A proline lodged in a helix was the most distinctive residue of the site, flanked by leucines and not far from a hydrophobic strand. The target was a DUF3870 domain-containing protein from Eubacteriales, and the binder was a nanobody, numbered here sequentially along its chain. Every structure was computed, and the outcomes came from assessing those modelled interfaces, with nothing measured.

Target sequence: MTVYDRNTVYFSAYAKLPCEMPSAHLNQNLDIGLIINYETGIVVGMSCTLITSDTKDFLKSIIVGYPIKELGIEPLIEEIKFRFLGASQKAVCVVLKATYEKYLAWMEAQFAKD

Starting nanobody: QVQLVESGGGLVQPGGSLRLSCAASGSDISGSHMGWYRQAPGKQRELVAHISYYGFTAYADSVKGRFTISRDNAKNTVYLQMNSLKPEDTAVYYCNEYRADEGNKDDGSLSGYLSWGQGTQVTVSS

At the start, the binder's CDR2 lay across the target's helices, with F56 on that proline, P75. Framework L47 met target P67, E70 and L71, while CDR1 H33 hydrogen-bonded to the backbone of target V64. CDR3 covered the target's I42 and V44 and reached its N-terminus.

The first mutant combined F to G at position 56 with Y to W at position 59, and predicted binding was greatly reduced. In CDR2, F56 had rested on target P75 and E79, while Y59 only grazed L71. No reliable pose emerged. Glycine offers no side chain to cover a proline, a plausible cost, though the bulkier tryptophan may have contributed.

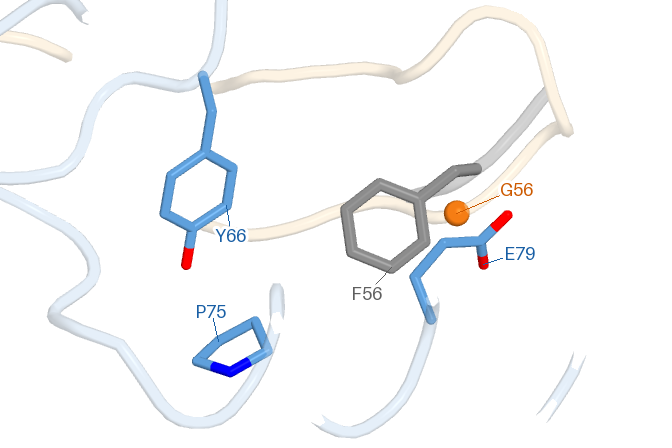
F to G at binder position 56 near target Y66, P75 and E79, with the old side chain gray, the new one orange and target residues blue. Dashes in these pictures mark polar contacts in a single prediction; the text goes by what most predictions agree on, which may be fewer bonds.

F to L at position 56 with D to E at position 101 came out behind the start in the prediction. D101 in CDR3 had no stable contact, and the mutant could not be placed confidently. Leucine keeps the hydrophobicity but lacks the flat face that may suit target P75.

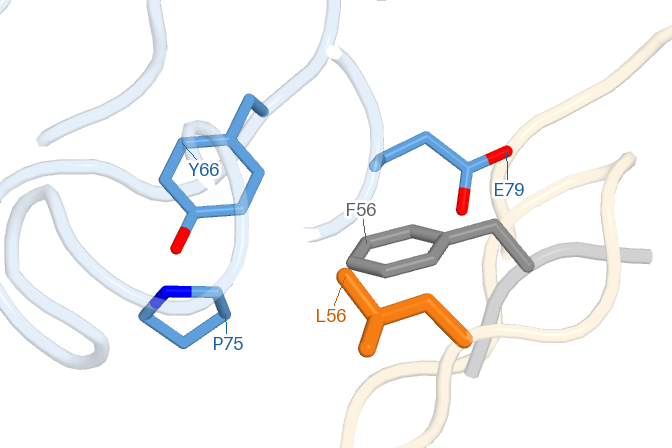
F to L at position 56, near target Y66, P75 and E79.

Predicted binding fell sharply with Y to F at position 98 and S to T at position 109, both in CDR3. Y98 had covered target I42, V44 and G65, and S109 had brushed T2 and Y4. Without a dependable pose, neither the missing hydroxyl nor the added methyl could be blamed.

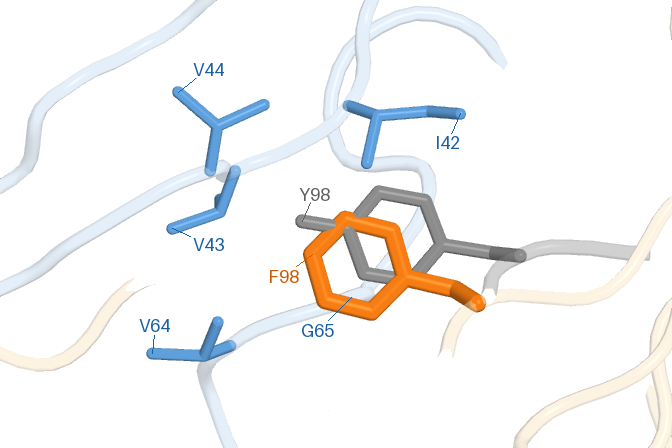
Y to F at position 98, near target I42, V44 and G65.

D to Q at position 107 plus L to I at position 114 reduced predicted binding. In CDR3, D107 had skimmed target T2 and K60, and L114 had leaned on T40 and I42. The pose was uncertain, though branching closer to the backbone might have fitted that patch less well.

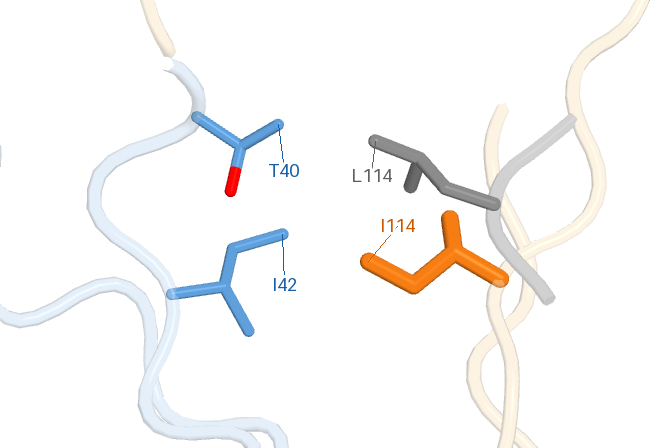
L to I at position 114, near target T40 and I42.

F to Y at position 56 and S to R at position 109 came out far behind in the prediction. One added a hydroxyl to the ring on target P75, and the other put a long, charged side chain where serine had grazed T2 and Y4. No trustworthy pose was available to separate their effects.

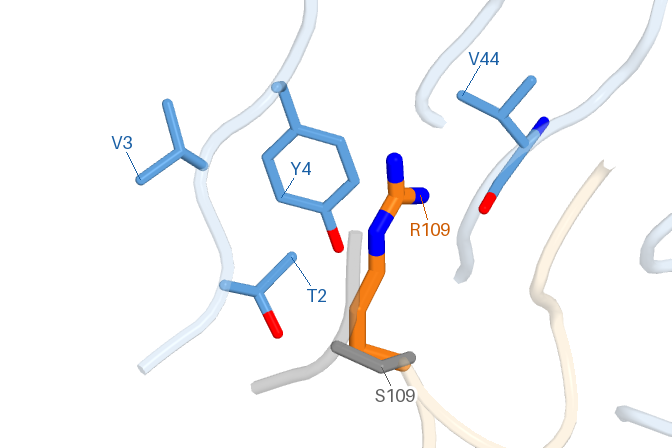
S to R at position 109, near target T2, V3, Y4 and V44.

With D to G at position 107 and S to I at position 109, predicted binding was improved. G107 lost the aspartate's faint contacts, and I109 lightly touched target V3 in place of T2 and Y4. Such small contacts explained little, although a more flexible, less polar loop might have settled more easily against the N-terminus. Both replacements were carried forward.

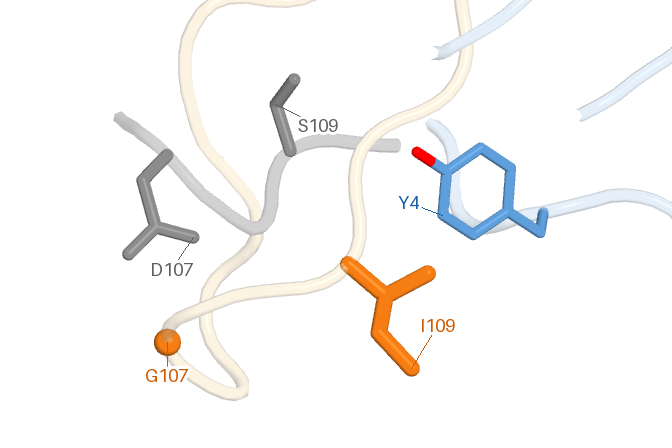
S to I at position 109 and D to G at position 107, near target Y4, with the old binder laid onto the new pose.

Against this new best design so far, F to H at position 56 with Y to F at position 98 greatly reduced predicted binding. F56 had by now spanned target Y66, P75 and E79, whereas histidine only hydrogen-bonded to E79. F98 kept the tyrosine's contacts and added V64, but the pose shifted, bringing binder L110 onto target M46 and taking L114 off T40. New hydrogen bonds apparently did not make up for the lost packing.

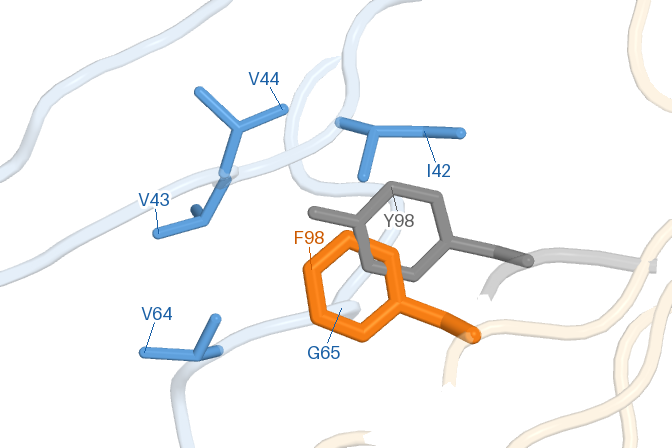
Y to F at position 98, near target I42, V44, V64 and G65.

F to L at position 56 with Y to P at position 113 finished far behind in the prediction and gave no credible pose. Y113 had no lasting target contact, but proline restricts the backbone and could have distorted CDR3, on top of removing the ring from target Y66, P75 and E79.

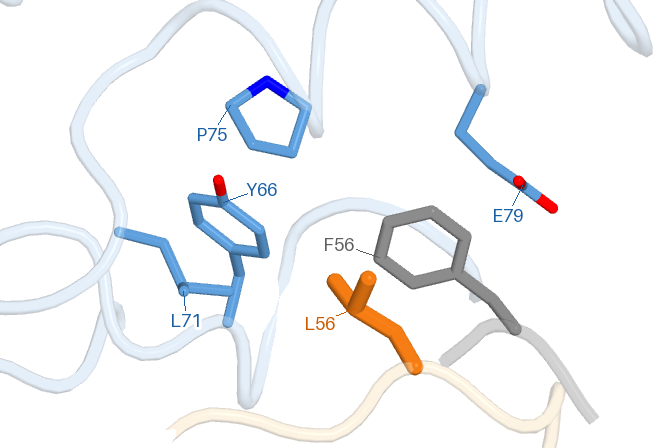
F to L at position 56, near target Y66, P75 and E79.

H to N at position 33 and L to I at position 110 came out ahead in the prediction. In CDR1, the hydrogen bond moved from the backbone of target V64 to that of G65. In CDR3, L110 had been only loosely touching Y4 and V44, but I110 sat against T2 and Y4 and paired its backbone with V3 and D5. Isoleucine favors extended conformations, which may have encouraged this strand-like pairing. Binder Y53 also gained a hydrogen bond to the backbone of target S61. The pair was kept, with the credit undivided.

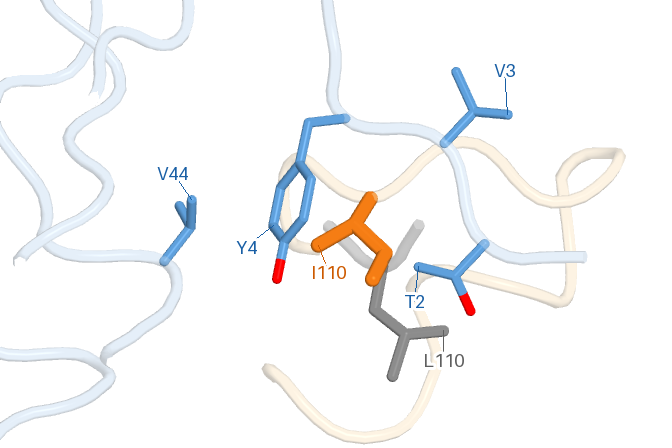
L to I at position 110, near target T2, V3, Y4 and V44, with the old binder laid onto the new pose.

A large drop in predicted binding followed H to L at position 50 and Y to E at position 54. These CDR2 rings had covered target P67 and L71, and I62 and R83, respectively. The mutant had no convincing pose. Glutamate might have paired with R83, but it would cover I62 poorly and bring negative charge near E79.

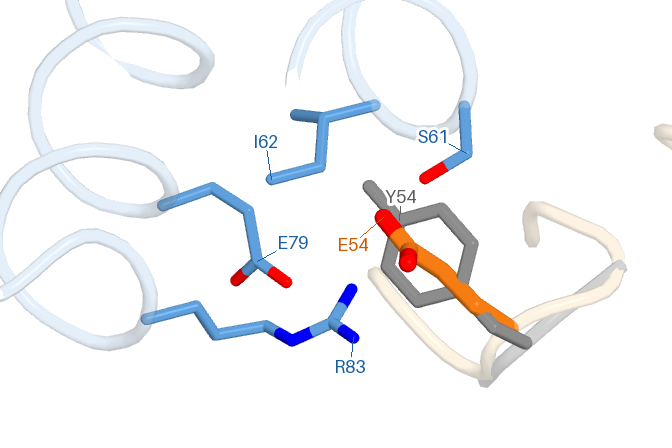
Y to E at position 54, near target I62, E79 and R83, with the mutant laid onto the earlier pose.

A to K at position 58 with S to G at position 111 also greatly reduced predicted binding. A58 in CDR2 had touched target L71, and S111 in CDR3 had met D5. The binder adopted a different pose, with K58 close to the like-charged target K81 and G111 grazing I42 and G65. Lysine may have been too long and polar for the alanine's spot.

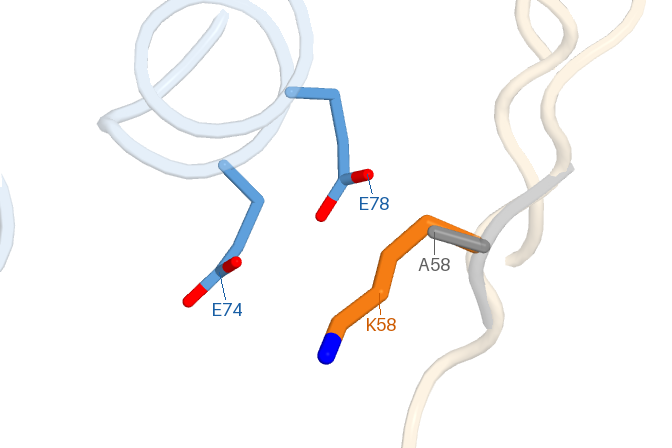
A to K at position 58, near target E74 and E78, with the old binder laid onto the new pose.

A to V at position 100 and G to I at position 112, both in CDR3, improved predicted binding. Alanine had scarcely reached target V64 and glycine had made no stable contact, whereas V100 sat on V44 and V64, and I112 on I42 and V44. Together they probably buried more of this hydrophobic patch. The hydrogen bond to the G65 backbone passed from binder N33 to Y98, binder H50 and A58 left L71, and A58 met P75. This became the best design so far.

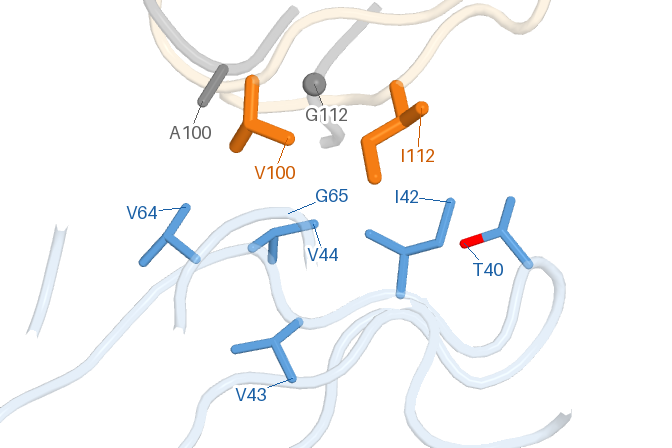
A to V at position 100 and G to I at position 112, near target I42, V44 and V64.

F to I at position 56 and Y to R at position 98 came out far behind it in the prediction, with no reliable pose. The replacements took one ring off target Y66, P75 and E79 and another off I42 and G65. Arginine's charge was probably unwelcome on that hydrophobic patch.

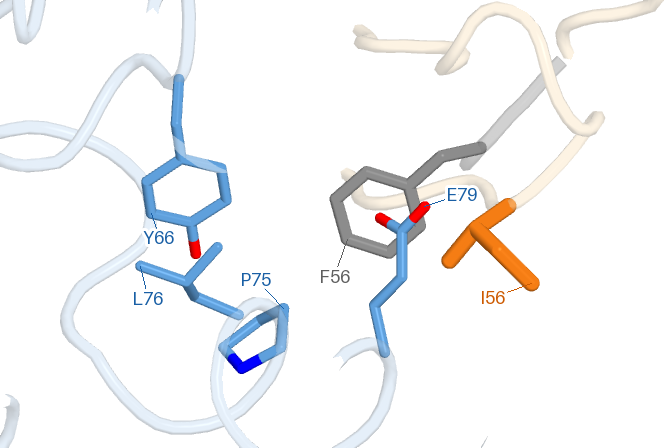
F to I at position 56, near target Y66, P75 and E79.

Predicted binding was much reduced by F to Y at position 56 with I to V at position 110. Neither new residue held a stable contact, so the packing on target P75 and the backbone pairing with V3 and D5 disappeared. Binder Y53 and G108 lost their hydrogen bonds too. A hydroxyl added and a methyl removed were small changes, and the contacts did not reveal which loosened the interface.

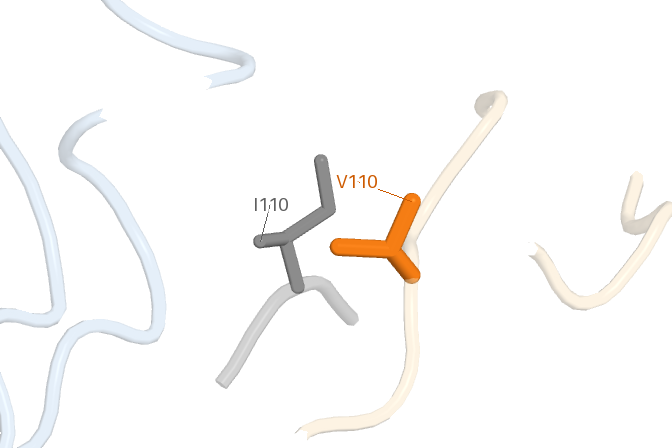
I to V at position 110, with the old binder laid onto the new pose and no target residue close enough to draw.

Y to F at position 59 and Y to F at position 98 fell far behind in the prediction. Position 59 grazed target L71 either way. F98 still covered I42 and G65 and reached V44, but could not hydrogen-bond to the G65 backbone. The pose shifted, and binder Y53, A58 and V100 lost contacts. The hydroxyl at 98 may have helped position the binder, though phenylalanine there had also appeared in losing mutants before that bond formed.

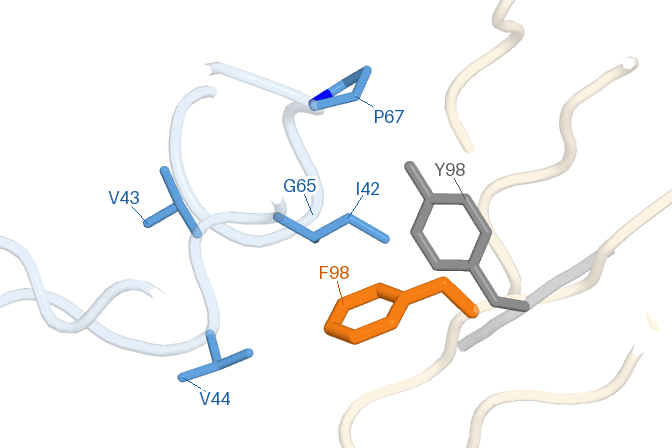
Y to F at position 98, near target I42, V44 and G65.

A to V at position 58 with D to N at position 101 reduced predicted binding. V58 added target L71 to the alanine's contact with P75, and binder H50 regained L71, but framework L47 lost P67. Position 101 stayed out of steady contact. The larger valine may have nudged the framework away.

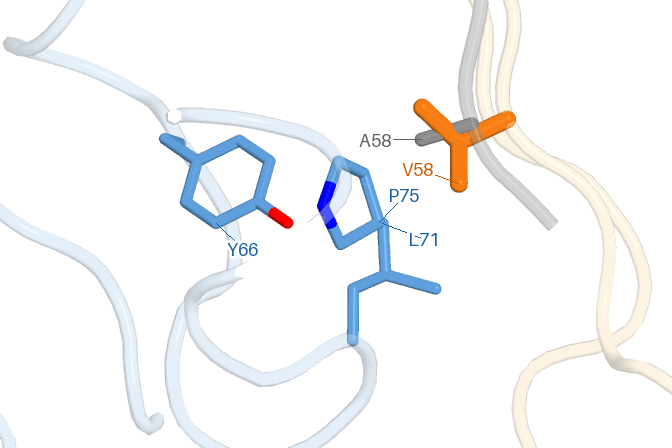
A to V at position 58, near target Y66, L71 and P75.

F to L at position 56 and S to T at position 111 came out behind in the prediction. L56 kept target Y66 and E79 but missed P75, and T111 lost the serine's light touch on D5. Binder Y54 moved from R83 to E79, while H50 and A58 regained L71. Leucine seemed an incomplete substitute for the ring.

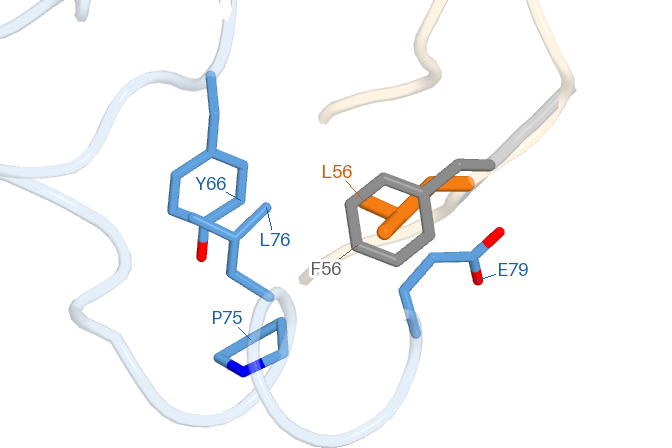
F to L at position 56, near target Y66, P75 and E79.

The overall best was the mutant that added V100 and I112 to the earlier N33, G107, I109 and I110. It had a confidently modelled interface and came out far ahead of the start in the prediction.

Final nanobody: QVQLVESGGGLVQPGGSLRLSCAASGSDISGSNMGWYRQAPGKQRELVAHISYYGFTAYADSVKGRFTISRDNAKNTVYLQMNSLKPEDTAVYYCNEYRVDEGNKDGGIISIYLSWGQGTQVTVSS

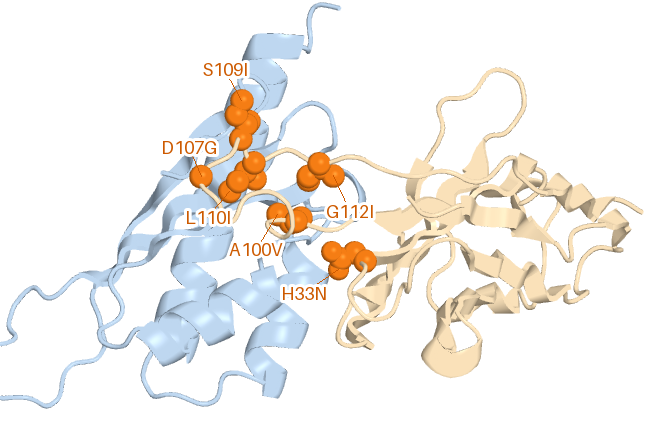
The whole final complex, with the target pale blue, the binder pale orange and side chains that differ from the start as orange spheres.

On the target's helices and neighboring loop, the predictions favored keeping the binder's original residues: F56 over Y66, P75 and E79, Y54 on I62 and R83, Y53 bonded to the S61 backbone, L47 and H50 at P67, and a small alanine at 58. On the target's I42, V44 and V64, they favored branched hydrophobic side chains at binder positions 100 and 112, beside Y98 with its hydrogen bond to G65. At the target's N-terminus, they favored a G107, G108, I109 and I110 stretch pairing backbone to backbone with V3 and D5.

The predictions argued against replacing F56 or Y98, even conservatively, against enlarging position 58, and against bringing charge onto hydrophobic contacts. Since every mutant carried two replacements, the evidence was firmest at positions 56 and 98, where losses recurred with different partners.